Student: The target is a bacterial LysR substrate-binding domain-containing protein: MLLESLPAAEMIQAGIDDLGRGVESVPALLVSIGAPRLRRLGLPIPDATIPHPELRLYEILRRESPDAAHSKYNALIRRLVSFERAAECAR

The starting design is a 93-residue minibinder: PTEFEQRVIIGAFVFVDKELNRISEELRALKGKAERIAFVAREKARMDGVREKLNKIFEAVISSPESAEKTKKSLSELLEKEFAFREREAERN

A model of the two together, with the target as the first chain:
Amino acid sequence: MLLESLPAAEMIQAGIDDLGRGVESVPALLVSIGAPRLRRLGLPIPDATIPHPELRLYEILRRESPDAAHSKYNALIRRLVSFERAAECAR
Amino acid sequence: PTEFEQRVIIGAFVFVDKELNRISEELRALKGKAERIAFVAREKARMDGVREKLNKIFEAVISSPESAEKTKKSLSELLEKEFAFREREAERN
């Protein structure tokens, strides 16, 4: 499957890379949220993911954009879901 | 699905993702509530037309009936959820 061609593929790949380096980034948190489904889709998700990734992601967004944190969180989740949806249909 | 079928499926979802992102960007730039609601309604109608065209492409290209139905259902669910979110956003501000 053409992983790099999927919607939001750059962000998902960045998250995988950051997890492998032990970096708790927004993409790494997003991949941690989606890890079970992403693994089932065959992506090389590190075994060690970030615990409580939803809470940690929301906390970062609140610090960066207090008034827009909820909207930004939902937008990121929808990007993850868009990736997963396209991958599921293509496999 | 064949490699060609995968490219068609992925290309369809990439196209839709790009359109949804553009719609979100333009929605955020609209200042009036009435304007935002009207904009979302117009884009929903346009994207329903896109969905119909993509479904015809899926029927023509995807050889497995199960895969074609899965793909059409997935696209419909995506658009339904994405526009429900944008409708709420348009009404909130």
């Amino acid at each position: 499957m053409l992983l790099e061609s999927l919607p939001a593929a750059e962000m998902i790949q960045a998250g995988i890379d950051d997890l492998g380096r032990g970096v708790e980034s927004v993409p790494a948190l997003l991949v941690s949220i989606g890890a079970p489904r992403l693994r089932r889709l065959g992506l090389p998700i590190p075994d060690a993911t970030i615990p409580h990734p939803e809470l940690r992601l929301y906390e970062i967004l609140r610090r960066e954009s207090p008034d827009a944190a909820h909207s930004k969180y939902n937008a990121l989740i929808r990007r993850l879901v868009s990736f997963e949806r396209a991958a599921e249909c293509a496999r | 699905p064949t490699e060609f079928e995968q490219r068609v499926i992925i290309g369809a979802f990439v196209f839709v993702d790009k359109e949804l992102n553009r719609i979100s960007e333009e929605l955020r730039a609209l200042k009036g509530k009435a304007e935002r609601i009207a904009f979302v309604a117009r884009e929903k109608a346009r994207m329903d037309g896109v969905r119909e065209k993509l479904n015809k492409i899926f029927e023509a290209v995807i050889s497995s009936p199960e895969s074609a139905e899965k793909t059409k259902k997935s696209l419909s669910e995506l658009l339904e959820k994405e526009f429900a979110f944008r409708e709420r956003e348009a009404e909130r501000n």

How does it sit?

Tutor: The structures and binding effects here are all computed, not measured. On binder helix 1, Ile9, Ile10, Phe13 and Val14 cover a patch including target Leu6, Pro7, Ala86, Cys89 and Ala90, while Asp17 pairs with target Arg79. On helix 3, Ser74, Glu77 and Leu78 meet target Arg85.

Student: The first step is Glu89Gln, where binder helix 3 only grazes target Ser71. What happens?

Tutor: Computed binding goes up, making this the running best. Gln89 has no lasting target contact, though binder Asp17 now rests against target Arg79. The contacts offer no clear explanation.

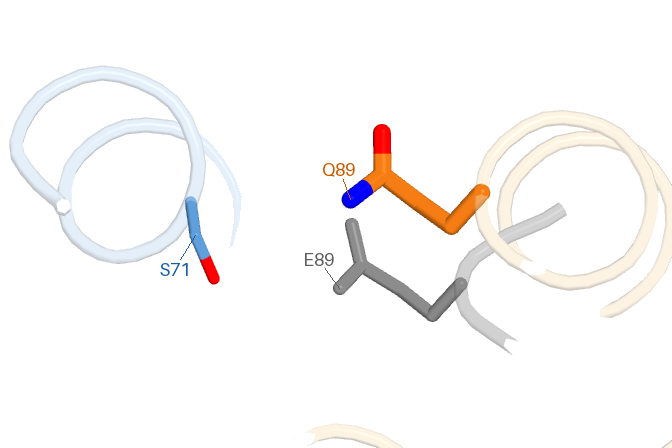
Glu89Gln near target Ser71, with the old side chain gray, the new one orange and the target's residues blue. Each close-up shows one of several predicted models, with close polar atoms joined by dashes; a bond that most other predictions lack is treated as absent in the text.

Student: What about Asn21Leu/Glu82Lys/Arg86Ile? Asn21 on helix 1 hydrogen-bonds to target Arg78; on helix 3, Glu82 touches that arginine and Arg86 puts a positive charge nearby.

Tutor: This is predicted to be severely damaging, and no reliable bound arrangement emerges. Losing a hydrogen bond and placing lysine beside arginine could both hurt, but their effects cannot be separated.

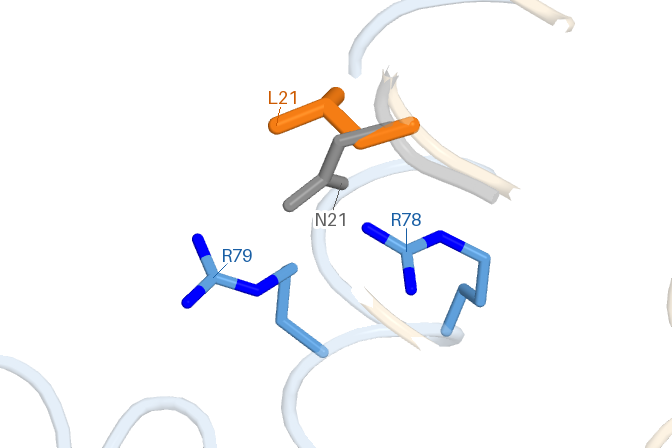
Asn21Leu, overlaid on the earlier pose, with target Arg78 and Arg79.

Student: And Arg28Gly/Lys70Tyr/Glu77His? Arg28 hydrogen-bonds to target Ser71, while Lys70 and Glu77 form salt bridges with target Glu88 and Arg85, respectively.

Tutor: Computed binding goes down sharply. Gly28 loses contact, Tyr70 leans on target Glu88 and Cys89, and His77 hydrogen-bonds to target Arg85. These contacts probably cannot replace the lost charge pairs.

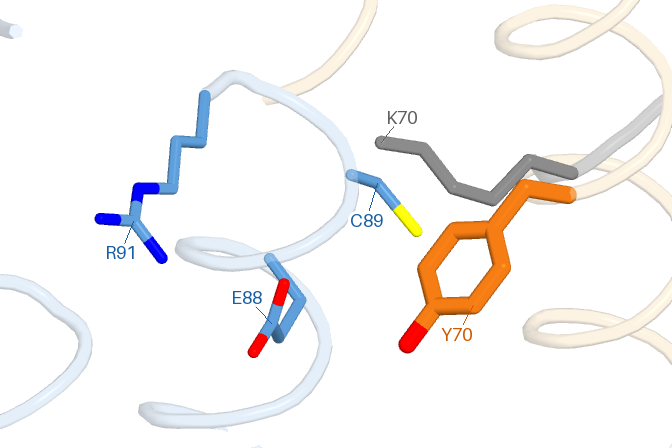
Lys70Tyr with target Glu88, Cys89 and Arg91.

Student: Next is Phe13Glu/Asn21Phe/Lys81Tyr. Phe13 covers target Ala86 and Cys89, Asn21 bonds to target Arg78, and Lys81 lies near positively charged target Arg85.

Tutor: The variant is predicted to bind far more weakly, with no dependable placement. Burying a charge in a nonpolar patch is one plausible cause among the three mutations.

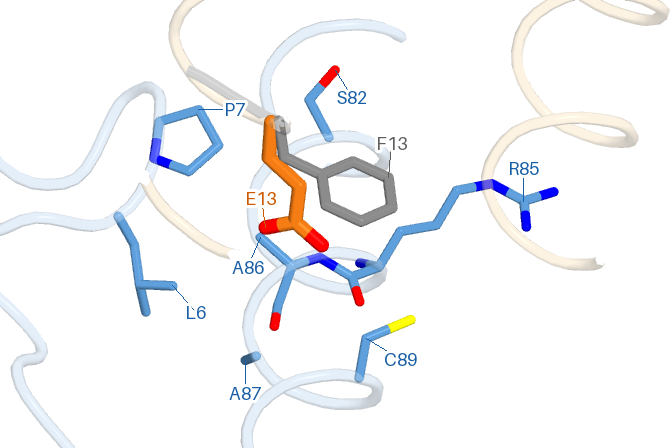
Phe13Glu, overlaid on the earlier pose, with target Pro7, Ala86 and Cys89.

Student: What does Asp17Leu do alone? The aspartate bridges target Arg78 and Arg79, hydrogen-bonds to target Ser82 and touches target Pro7.

Tutor: It is predicted to impair binding greatly, leaving the complex uncertain. Leucine offers neither charge nor side-chain hydrogen bonds, which suggests these polar contacts anchor the binder.

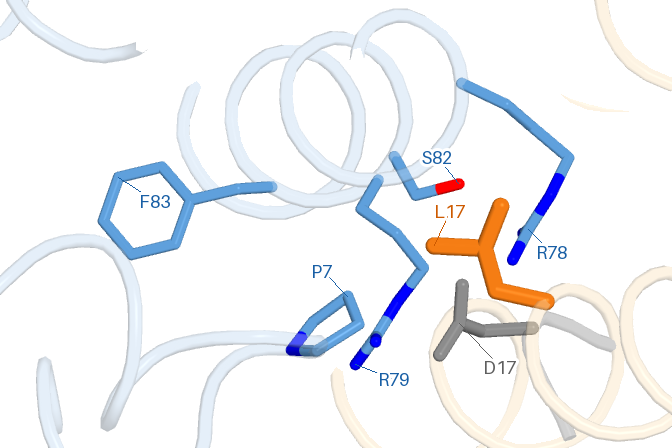
Asp17Leu, overlaid on the earlier pose, with target Arg78, Arg79 and Ser82.

Student: How about Asn21Thr, changing a hydrogen-bond partner of target Arg78?

Tutor: It is computed to be favorable and joins Gln89 in the running best. Thr21 keeps the bond, and binder Phe13 and Phe85 gain contacts with target Arg85 and His70, respectively, although binder Lys70 loses its salt bridge. A compact polar residue may let the helices settle better.

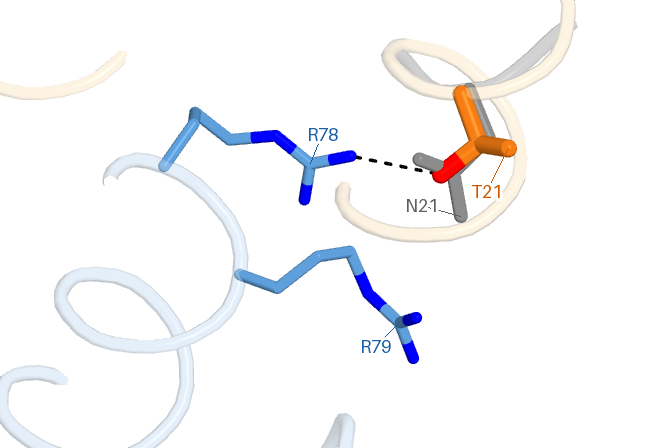
Asn21Thr with target Arg78 and Arg79.

Student: Leu54Phe changes a helix 2 residue with no persistent target contact. Does it matter?

Tutor: It is predicted to be tolerated, and the running best stands. Binder Lys70 regains its salt bridge, but Phe54 remains away from the target, probably explaining the neutral result.

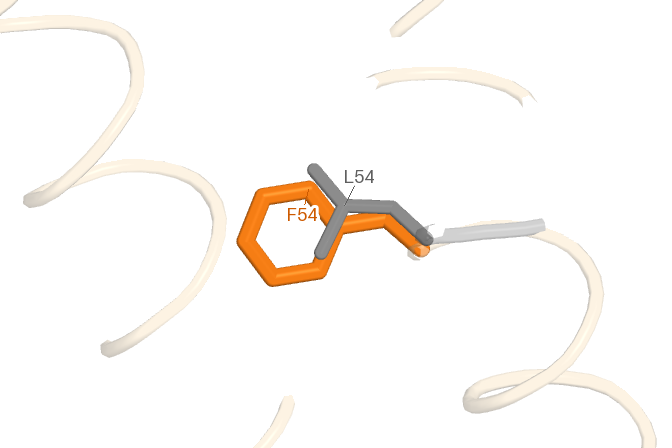
Leu54Phe, with no target residue close enough to draw.

Student: Consider Asp17Trp/Ser74Glu/Phe85Asn. Asp17 pairs with target Arg78 and Arg79, Ser74 hydrogen-bonds to target Arg85, and Phe85 lies against target His70 and Asn74.

Tutor: That step is computed to be highly unfavorable and yields no trustworthy pose. Losing the acid at 17 might suffice, judging by Asp17Leu, though the other mutations may contribute.

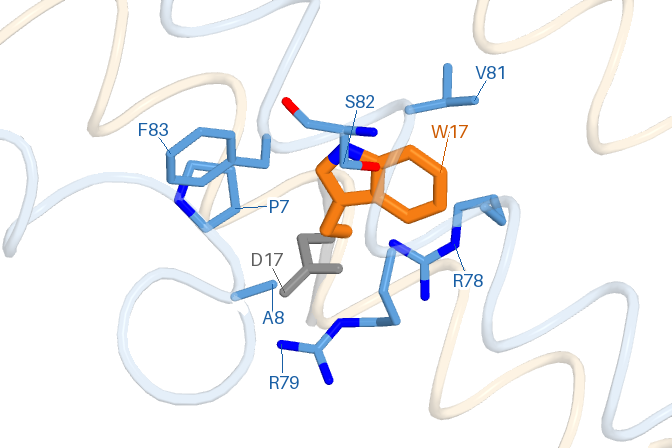
Asp17Trp, overlaid on the earlier pose, with target Pro7, Arg78 and Arg79.

Student: And Glu82Leu, where the glutamate lies along target Arg78?

Tutor: Computed binding goes down steeply, and the binder's position becomes uncertain. Leucine could still supply nonpolar contact, so the negative charge near that arginine is probably what counts.

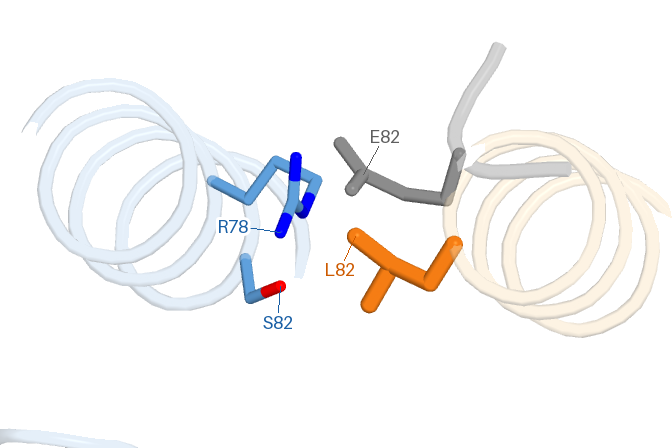
Glu82Leu with target Arg78 and Ser82.

Student: Thr71Val alters a helix 3 residue touching target Cys89. What follows?

Tutor: Computed binding is about level, so Thr71 stays. Valine keeps that contact, presumably because it has nearly threonine's shape.

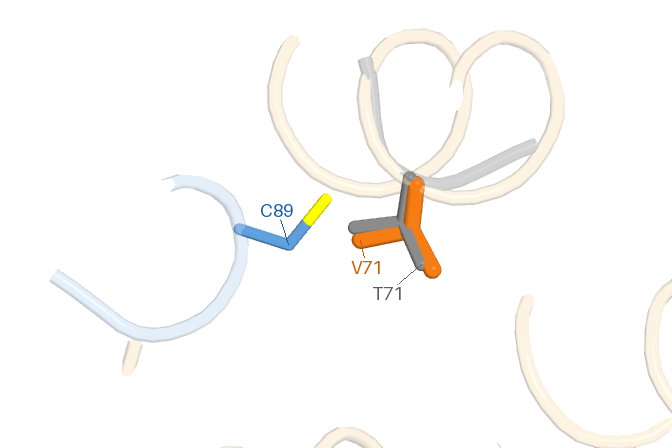
Thr71Val with target Cys89.

Student: What of Ser76Gly/Glu82Asp/Gln89Glu, which includes reversing the first step? Ser76 has no stable target partner, Glu82 touches target Arg78, and Gln89 just brushes target Ser71.

Tutor: The combination is predicted to be advantageous, and all three enter the running best. Asp82 forms a salt bridge with target Arg78, Glu89 hydrogen-bonds to target Ser71, and Gly76 stays out of contact. Binder Arg86 also no longer sits close to target Arg78. Better charge pairing may explain the gain, but no mutation earns the credit alone.

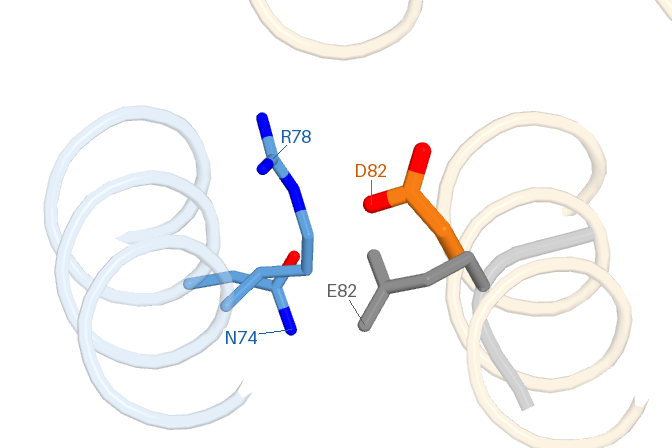
Glu82Asp with target Asn74 and Arg78.

Student: How does Arg28Trp fare? This helix 1 arginine hydrogen-bonds to target Ser71 and touches target Lys72.

Tutor: It is predicted to be tolerated but is not carried forward. Trp28 spreads over target Asp67, Ala68 and Ser71, perhaps making up for the lost hydrogen bond.

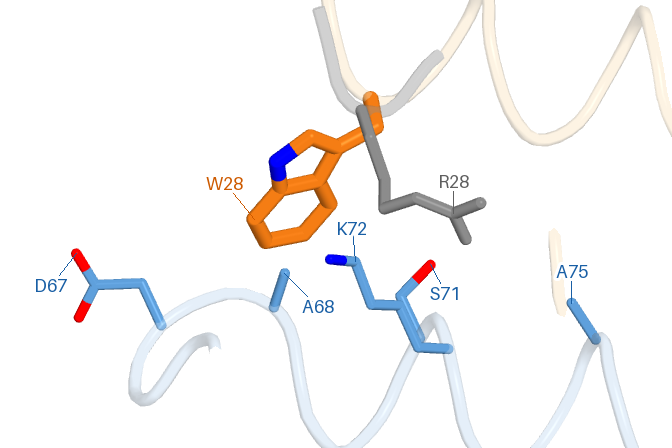
Arg28Trp with target Asp67, Ala68, Ser71 and Lys72.

Student: Take Ile9Gln/Leu20Asp/Leu78His. Ile9 meets target Cys89 and Ala90, Leu20 meets target Arg78, and Leu78 nestles among target Arg78, Val81, Ser82 and Arg85.

Tutor: This is predicted to impair binding severely, with no convincing complex. Each mutation makes a hydrophobic contact residue polar, so together they probably undo the packing.

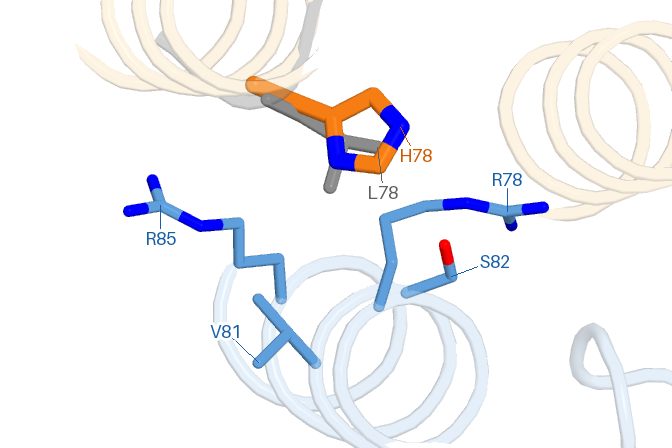
Leu78His, overlaid on the earlier pose, with target Arg78, Val81, Ser82 and Arg85.

Student: And Ile10Val/Leu20Trp/Thr21Lys? Ile10 touches target Met1, Ser5, Leu6 and Ala90, while Leu20 and Thr21 both engage target Arg78.

Tutor: The variant is predicted to bind much more weakly. Val10 reaches only target Ser5 and Leu6, Trp20 still touches target Arg78, and Lys21 trades a hydrogen bond for positive charge near target Arg79. Repulsion and thinner packing may both contribute.

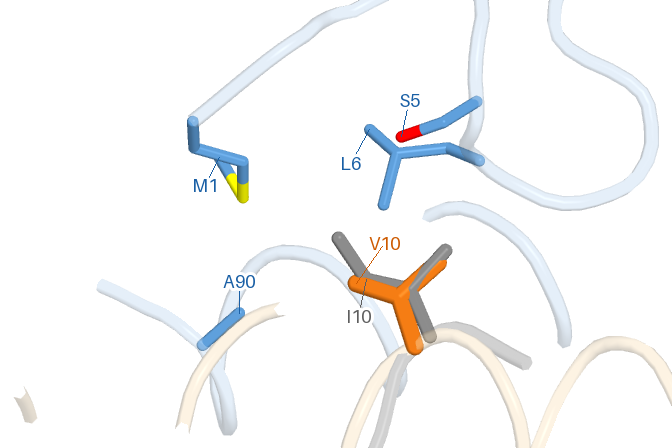
Ile10Val with target Met1, Ser5, Leu6 and Ala90.

Student: What about Pro1Leu, at the binder's tip against target Ala90 and Arg91?

Tutor: Computed binding hardly changes, and Pro1 stays. Leu1 retains only target Ala90, suggesting the tip is undemanding. Binder Asp82 also loses its salt bridge, so that exact pairing may be dispensable.

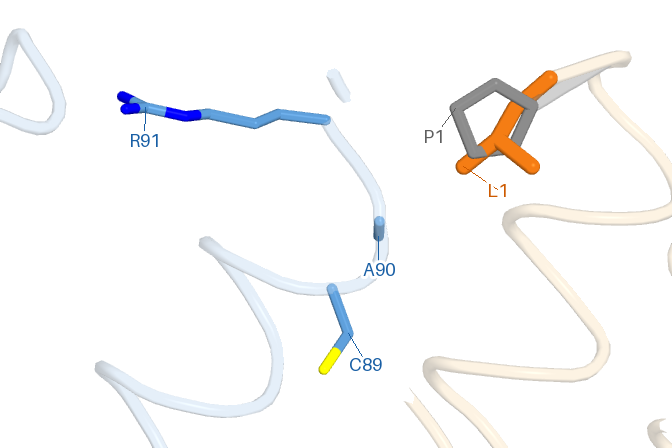
Pro1Leu with target Cys89, Ala90 and Arg91.

Student: And Asp17Glu? Here Asp17 touches target Pro7 and Ser82 and bridges target Arg78 and Arg79.

Tutor: It is predicted to be tolerated, leaving the running best unchanged. Glu17 keeps those contacts, supporting the idea that charge matters more than length here.

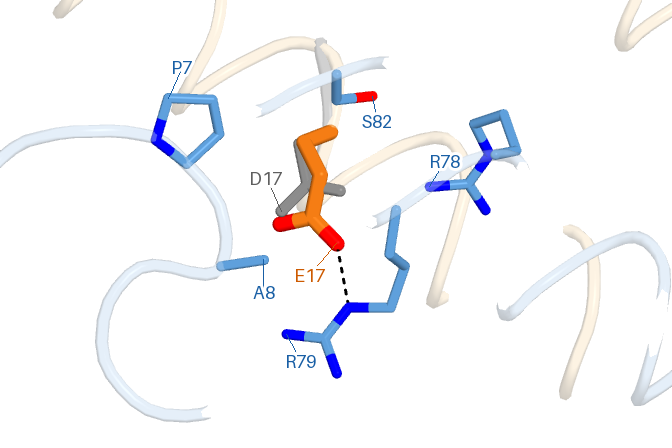
Asp17Glu with target Pro7, Arg78, Arg79 and Ser82.

Student: Which design is best overall?

Tutor: The one carrying Asn21Thr/Ser76Gly/Glu82Asp, with position 89 back to glutamate. It is predicted to bind far more tightly than the start, with a confidently modeled interface: PTEFEQRVIIGAFVFVDKELTRISEELRALKGKAERIAFVAREKARMDGVREKLNKIFEAVISSPESAEKTKKSLGELLEKDFAFREREAERN

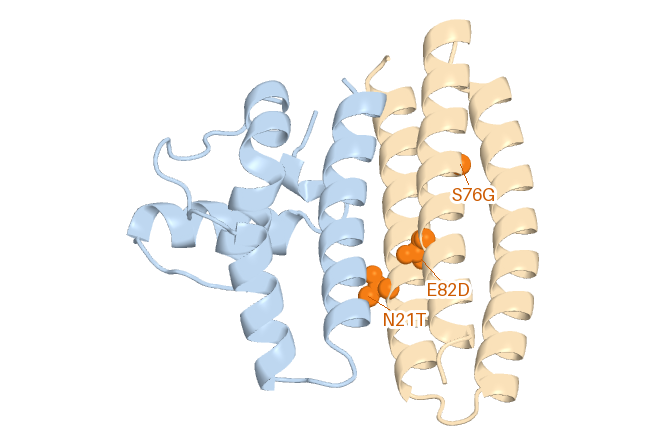
The whole final complex, target pale blue and binder pale orange, with side chains that differ from the start as orange spheres.

Student: So what does this target want?

Tutor: The predictions favor acids at binder positions 17 and 82, facing the target's Arg78 and Arg79 patch, and a small hydrogen-bonding residue such as threonine at 21. Single mutations support those choices.

On the less direct evidence of combined mutations, they also favor hydrophobic side chains at binder positions 9, 10, 13, 20 and 78, with binder Lys70 and Glu77 complementing target Glu88 and Arg85. Binder positions 1, 28, 54 and 71 allow some variation. The predictions argue against replacing either key acid with a nonpolar residue, adding positive charge beside the target's arginines, or making the hydrophobic contacts polar.